# Minibinder variants against an AbiEii/AbiGii family protein

The target is a nucleotidyl transferase AbiEii/AbiGii toxin family protein from Ilumatobacter sp.

Target sequence: MPFELGHDEIGSTKQHDLRIAHDIVTMFESIGLPEPQPIPLLTVEHQIAQKLHACTSVHPRTGNNDRAHDLVDLQILELEEPIDKTAVAEIATRLFRARNAYTWPPVVISHPSWPTIYAEAADGLDVLTDIEDAVAWTNNFITSLTTD

Starting binder: SYYELIKKFKKVVKEILKLLEELKKEGKISETEYKDIKEKIKIAKKIFYEAVGFDEDTGEIDENKEYDSYADDYAWMILFYLKFYLESLKKQN

Predicted structure:
């Protein structure tokens, strides 16, 4: 069963942090590890960098991406938190370098599954409702991280 | 490919272990913290290898295992937290 951050969330970044901690415990149980000691929560800047990587990566076998819900999460994080854009760019640069064959900054492109995934994730939340608008917003957000 | 993903993951694990040993020799981390970090590295490895279907003992990938991108991300989250933390300690003179 895939581990999904942000699914069924009710609002704020604090709710994201609580959901992440719960999903971590569930993941440990699914692979037979004991309940972990508390892991320090990532900063909002780390969460943004990881979500930007997640929504721009490709499945190593199929080339697909099913992470359109991360576009919803990014909008909520940007709305609800003051963000150090310099820190996000620094973290993303290092994370993309370590994990990817490509470097920071990426370009977000839509995938065939995204209209359905995004509509479901965005339902009932104060975010853009159209996947094409969300993709454009996310690319503008990436540009704002890479320019002054 | 999954083998390229595993290679990149292992490279960062090696970097973290090198930093950890250097900090231990420099007296910048306690024996308790050293053991805790080693355990967190083991946890990250188990999570990542399960996510990609990699058997460390045989060196083979189970092609029938469904790739778990969220577990992959979580394993990397642990590694990057540890790397940034250790680098911050290394910069303290």
């Amino acid at each position: 069963m895939p581990f999904e951050l942000g699914h069924d969330e009710i609002g704020s970044t604090k709710q994201h942090d609580l959901r992440i901690a719960h999903d971590i415990v569930t993941m440990f149980e699914s692979i037979g590890l004991p309940e972990p000691q508390p892991i320090p929560l990532l900063t909002v800047e780390h969460q943004i960098a990881q979500k930007l990587h997640a929504c721009t990566s490709v499945h190593p076998r199929t080339g697909n991406n099913d992470r359109a819900h991360d576009l919803v999460d990014l909008q909520i994080l940007e709305l609800e938190e003051p963000i150090d854009k310099t820190a996000v760019a620094e973290i993303a640069t290092r994370l993309f370098r370590a994990r990817n064959a490509y470097t920071w900054p990426p370009v977000v492109i839509s995938h065939p599954s995204w209209p359905t995934i995004y509509a479901e994730a965005a339902d009932g939340l104060d975010v853009l409702t159209d996947i094409e608008d969300a993709v454009a917003w996310t690319n503008n957000f990436i540009t704002s991280l890479t320019t002054d | 490919s999954y083998y390229e993903l595993i290679k990149k993951f292992k490279k960062v694990v090696k970097e973290i272990l090198k930093l950890l040993e250097e900090l231990k020799k420099e007296g910048k981390i306690s024996e308790t913290e050293y053991k805790d970090i080693k355990e967190k590295i083991k946890i990250a490895k188990k999570i990542f290898y399960e996510a990609v279907g990699f058997d460390e003992d045989t060196g083979e990938i189970d092609e029938n295992k469904e790739y778990d991108s969220y577990a992959d991300d979580y394993a990397w989250m642990i590694l990057f937290y540890l790397k940034f933390y250790l680098e911050s300690l290394k910069k303290q003179n």

All structures and binding outcomes described here come from computational prediction, not from measurement.

## 1. Y70L/F80I/K83S

Predicted binding is greatly reduced relative to the starting binder, which remains the template (the best design so far). All three positions lie in binder helix 3. Y70 originally hydrogen-bonds to target H69 and contacts P2 and R67, F80 rests against target L95 and A98, and K83 sits near the like-charged target R94. The candidate has no reliable placement. Losing the aromatic rings may be responsible, but the changes cannot be separated.

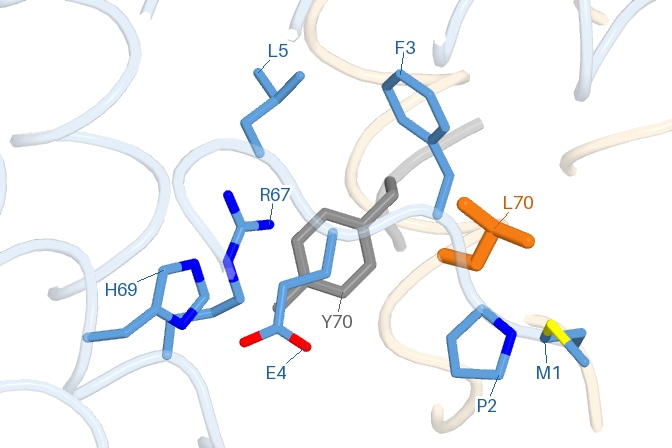
Y70L, overlaid on the earlier pose near target P2, R67 and H69, with the old side chain gray, the new one orange and target residues blue. The close-ups each come from a single predicted structure, whose polar contacts are dashed; the text counts only contacts that most of the models share.

## 2. L5M/M77I

This candidate ranks better and becomes the template. In binder helix 1, M5 keeps the contact that leucine makes with target P60. In helix 3, I77 meets target L42 and Q50 as methionine does, while binder Y74 loses touch with target M27. Both changes preserve hydrophobic character. The more rigid isoleucine may fit its site better, but the contacts do not explain the gain.

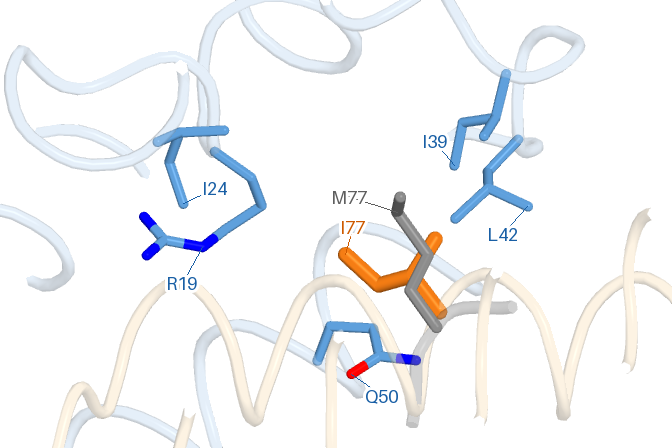
M77I among target I24, I39, L42 and Q50.

## 3. D73Y/W76Y/F84I

The candidate ranks far worse and is not retained. In helix 3 of the template, D73 forms salt bridges with target R67 and R99, W76 lies against target A98 and R99, and F84 contacts target H46, I91 and R94. No dependable pose remains. Crowding at position 73 and reduced surface at 76 and 84 are all plausible causes.

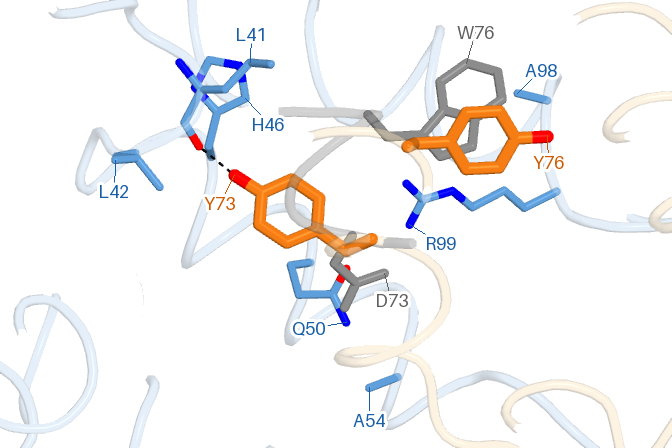
D73Y and W76Y with target Q50, A54, A98 and R99.

## 4. E50K/A71G

Predicted binding is reduced, so the template stands. In binder helix 2, E50 contacts target M27 and I31, whereas K50 keeps only I31. In helix 3, glycine gives up most of the contact between A71 and target M27. The binder shifts, and its Y74 trades target F28 and I39 for M27. Glycine both removes a methyl group and tends to destabilize helices, which could account for the loss.

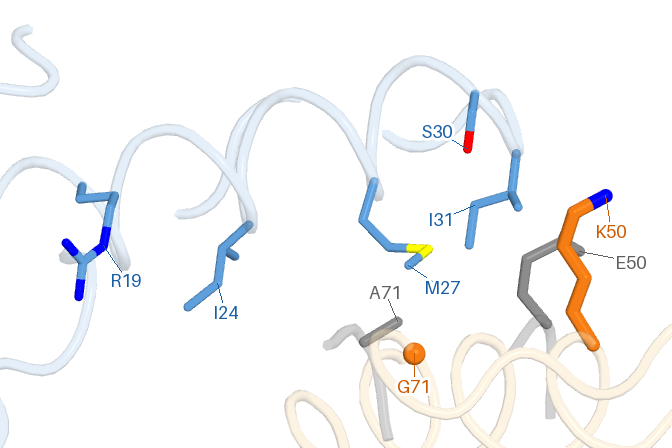
E50K and A71G beside target M27, S30 and I31.

## 5. D73E/I77K

This pair ranks worse and is dropped. Binder E73 keeps the negative charge but loses the salt bridges to target R67 and R99, only grazing these residues and A54. The longer side chain apparently fits poorly here. Binder K77 still reaches target Q50 but no longer L42, consistent with a charged residue being ill suited to a partly hydrophobic site.

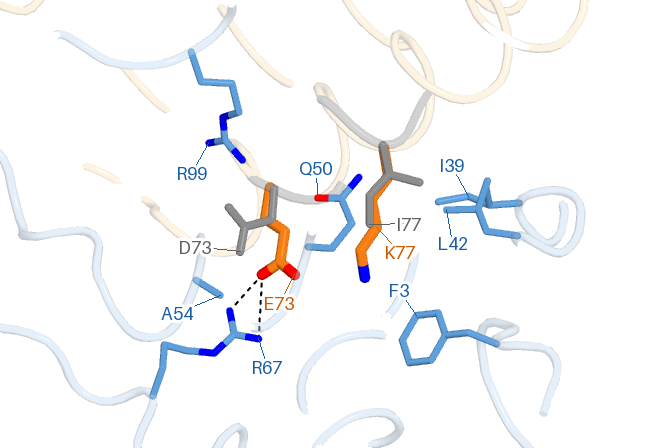
D73E and I77K with target L42, Q50, A54, R67 and R99.

## 6. I47V/F80E

Predicted binding falls sharply, and neither change is kept. In binder helix 2, I47 contacts target M27 and F28, but the shorter valine has no lasting partner. Binder E80 leaves the phenylalanine's site at target R94, L95 and A98 to touch L41 and pair with R99. As the pose shifts, binder D72 loses its own salt bridge to that arginine. The new ion pair and rearranged contacts seem a poor substitute for the original hydrophobic packing.

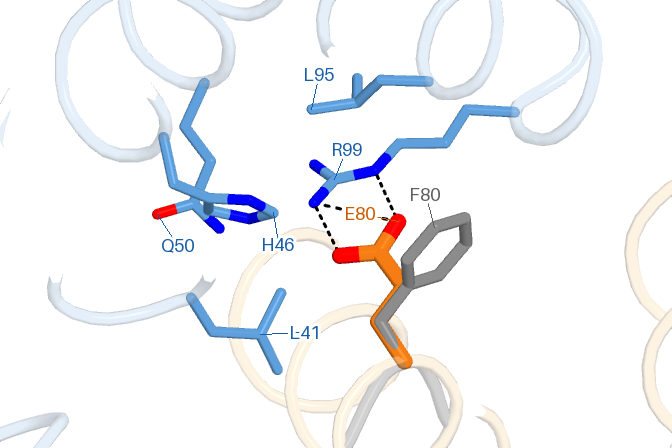
F80E near target L41, L95 and R99, with the old binder overlaid on the new pose.

## 7. I47Y/S69Q/Y70L

The candidate ranks worse, leaving the template in place. Binder Y47 only brushes target I31, in place of isoleucine's contacts with M27 and F28. Binder L70 loses the hydrogen bond to target H69 and most contact with R67. Binder Q69, in helix 3, does engage more than serine, hydrogen-bonding to target S57 and the A54 backbone. The losses at binder positions 47 and 70 probably outweigh these additions.

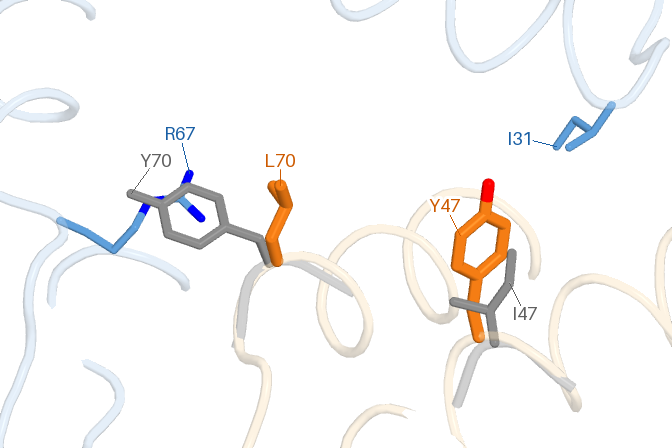
Y70L and I47Y with target R67 and I31, with the old binder overlaid on the new pose.

## 8. D73E/F84L

Predicted binding is strongly reduced, and the candidate is discarded. It cannot be placed with confidence, so the template's contacts from D73 to target R67 and R99, and from F84 to target H46, I91 and R94, have no clear counterparts. Candidate 5 also carries D73E and fares less badly. This suggests that leucine cannot replace the broad ring of binder F84.

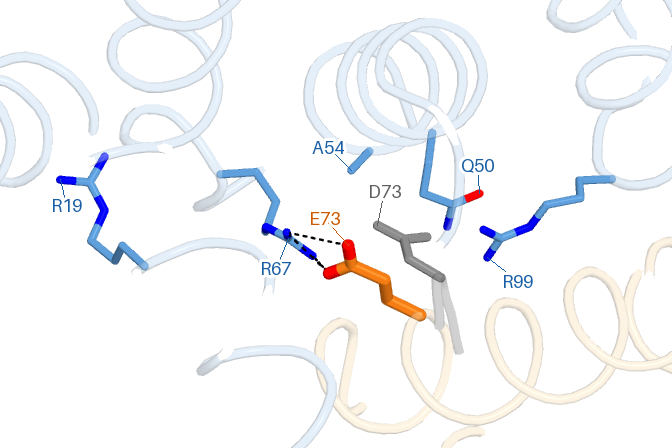
D73E near target A54, R67 and R99.

## 9. K8N/E50K

Predicted binding is improved, and this candidate becomes the template. In binder helix 1, K8 hydrogen-bonds to the backbone of target N100, while N8 only skims A98, R99 and N100. Binder K50 again keeps target I31 and loses M27. Elsewhere, binder I47 gains target I31 and binder Y74 regains target M27. Removing a positive charge near target R99 may help. Since candidate 4 shares E50K, either A71G is harmful there, K8N is helpful here, or both.

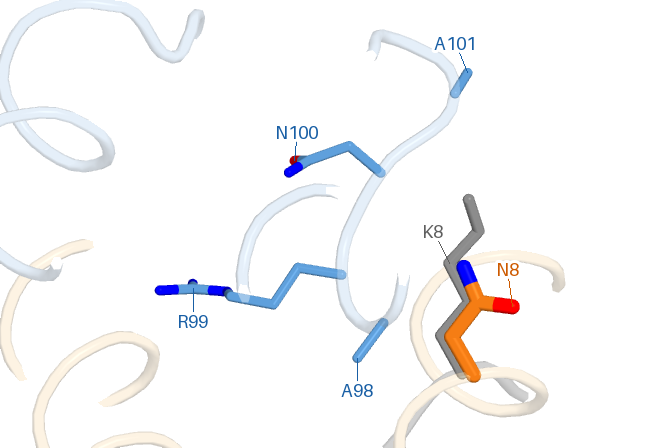
K8N beside target A98, R99 and N100.

## 10. I43T/D73S/K83L

The candidate ranks better, and all three changes enter the template. In binder helix 2, T43 keeps target L33 but gives up F28. Binder S73 replaces the salt bridges to target R67 and R99 with a hydrogen bond to R67. Binder L83 makes little contact with target R94 but removes the like charge beside it.

New hydrogen bonds link binder S69 to target D66 and R67, and binder W76 to target Q50. A small residue at 73 and less repulsion at 83 may let helix 3 settle more favorably, although no change is tested alone.

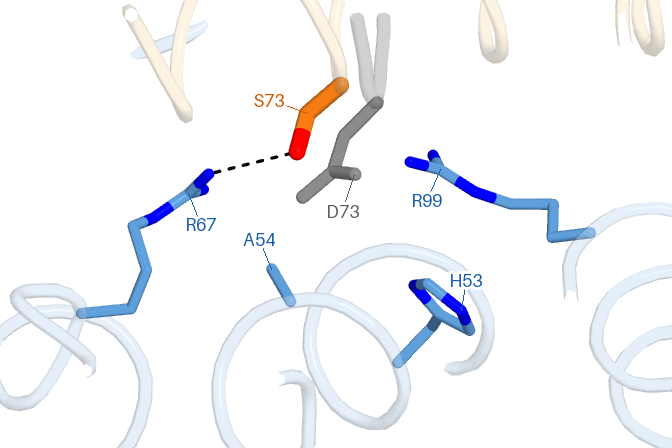
D73S with target H53, A54, R67 and R99.

## 11. D68R/F80S

This candidate ranks much worse and is set aside, with no trustworthy pose. Binder D68, in a loop, has no persistent target contact, whereas binder F80 sits among target H46, R94, L95 and A98. Serine would leave that site largely empty, which is the likelier cause. An added arginine could also be unfavorable against this arginine-rich surface.

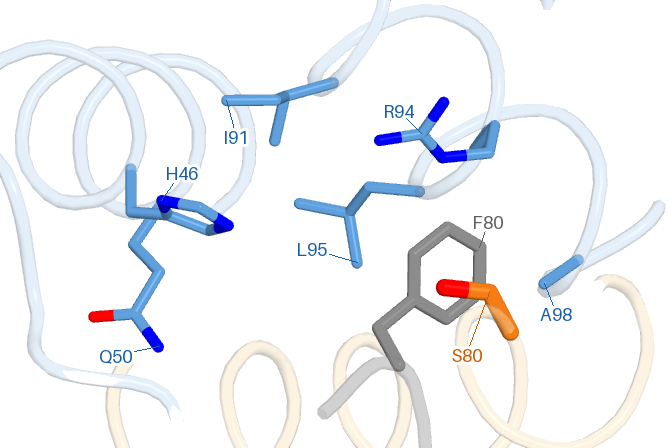
F80S among target H46, R94, L95 and A98.

## 12. N8D/L83S

Predicted binding is greatly reduced, and the template is retained. In the template's pose, N8 hydrogen-bonds to the backbone of target R99. Aspartate lacks the amide donor and only grazes A98, R99 and N100. Binder S83 gains a hydrogen bond to target R94, though serine supports a helix less well than leucine. The contacts alone do not explain so large a drop.

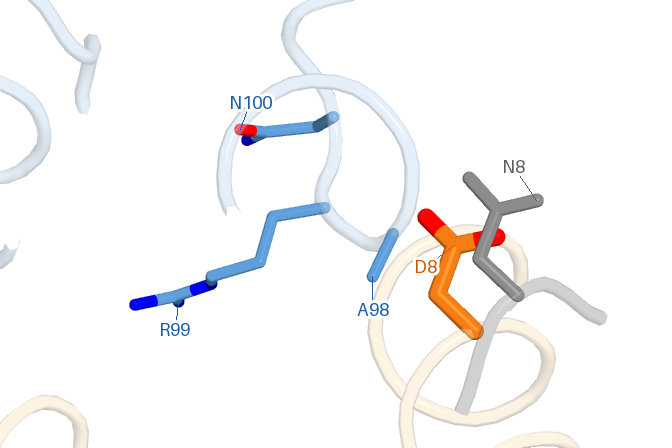
N8D next to target A98, R99 and N100.

## 13. Y2L/E26A/F48Q

The candidate ranks far worse and is not carried forward. Its placement is uncertain. In helix 1 of the template, Y2 hydrogen-bonds to target H59 and lies against P60 and R61, and leucine offers neither the hydroxyl nor the ring. Binder E26 (helix 1) and F48 (helix 2) make no sustained target contact, but replacing them, especially the hydrophobic F48, could disturb the binder's fold.

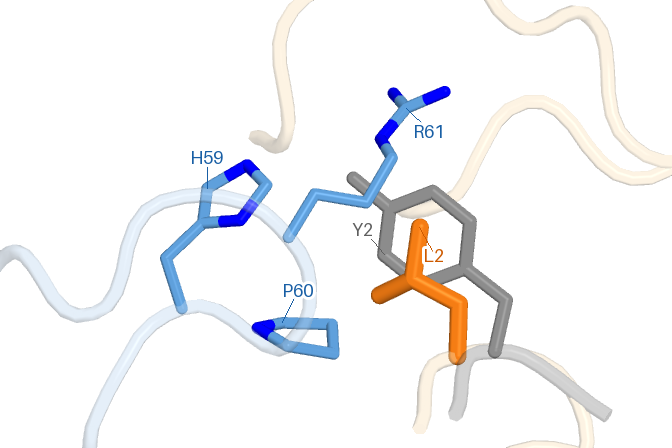
Y2L, overlaid on the earlier pose beside target H59, P60 and R61.

## 14. F84I/E87K

Predicted binding drops steeply, so the template stays. No well-defined complex emerges. In helix 3 of the template, F84 contacts target H46 and I91, and E87 forms a salt bridge with target R94. The changes remove the ring and put a positive charge where it would probably repel the arginine. As in candidates 3 and 8, loss of binder F84 accompanies a large decline.

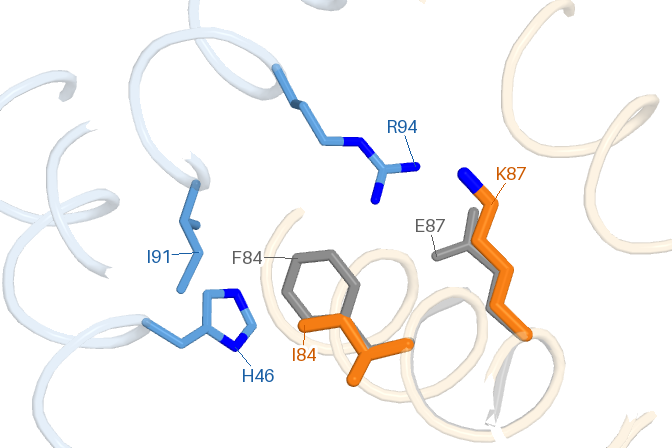
F84I and E87K, overlaid on the earlier pose with target H46, I91 and R94.

## 15. Y70E/F80M

Predicted binding is essentially unchanged, and the template is kept. Where binder Y70 rests against target R67, E70 forms a salt bridge with it and hydrogen-bonds to target H69. Binder M80 retains target R94 and L95 but loses H46 and A98. Methionine is long and flexible and may fill this site better than isoleucine, glutamate or serine. Alternatively, a gain at position 70 may offset a loss at 80.

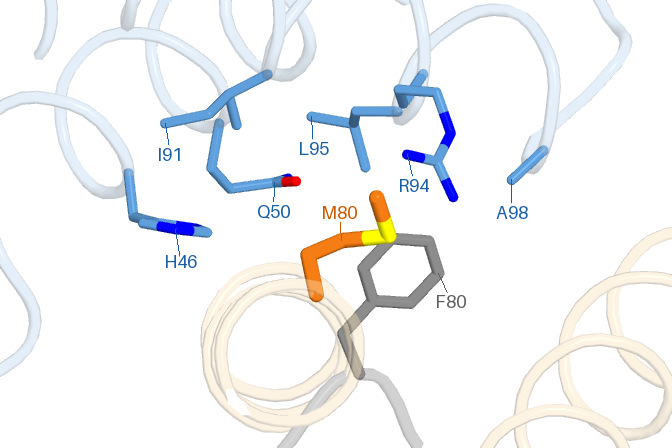
F80M with target H46, R94, L95 and A98.

## 16. Y2W/M5E

The candidate ranks about the same and does not replace the template. Binder W2 still covers target H59 and P60 but loses tyrosine's hydrogen bond to H59 and contact with R61. Binder E5 exchanges methionine's contact with target P60 for a salt bridge to R99. The pose shifts, bringing binder Y81 against target H46. Gains and losses appear to balance.

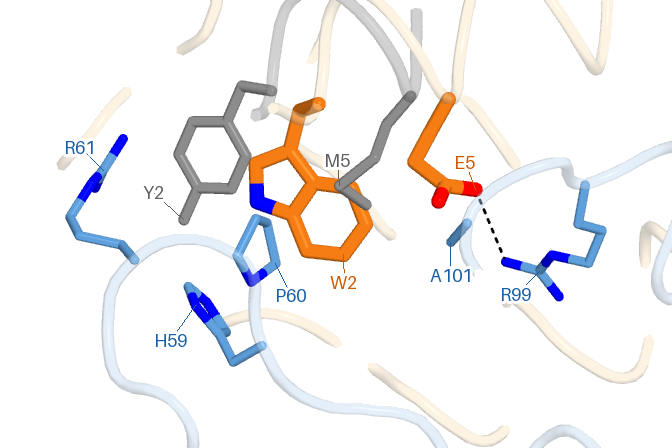
Y2W and M5E near target H59, P60, R61 and R99.

## Final design and target preferences

The best design is candidate 10, which carries L5M/K8N/I43T/E50K/D73S/M77I/K83L. It ranks far better than the starting binder, and its interface is predicted with confidence.

Final sequence: SYYEMIKNFKKVVKEILKLLEELKKEGKISETEYKDIKEKIKTAKKIFYKAVGFDEDTGEIDENKEYDSYADSYAWIILFYLLFYLESLKKQN

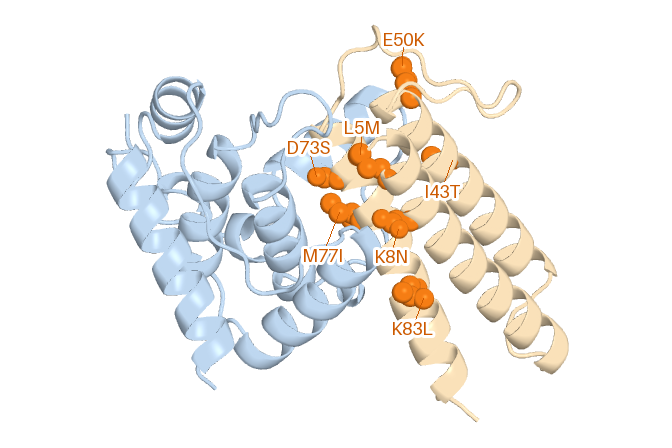
The final complex, with the target pale blue, the binder pale orange and side chains that differ from the start as orange spheres.

The predictions favor an interface carried by binder helix 3, with preferences inferred from changes made in combination. Binder position 80 calls for a large hydrophobic side chain, phenylalanine or possibly methionine, against target R94 and L95. Position 84 favors phenylalanine against target H46 and I91. Binder I77 suits target L42 and Q50, and in helix 2, I47 suits the hydrophobic patch around target I31.

Near the target's arginines, fit appears to matter alongside charge. The favored binder keeps D72 and E87 paired with target R99 and R94, with a small serine at 73, leucine at 83 and asparagine at 8. Binder position 70 accepts tyrosine or glutamate beside target R67, and position 2 accepts an aromatic ring at target H59 and P60.

The predictions argue against small, branched or charged residues at binder position 80, leucine or isoleucine at 84, and glutamate or tyrosine at 73. Leucine at 2 or 70, aspartate at 8, valine or tyrosine at 47, glycine at 71, serine at 83 and lysine at 77 or 87 appear only in candidates that rank worse.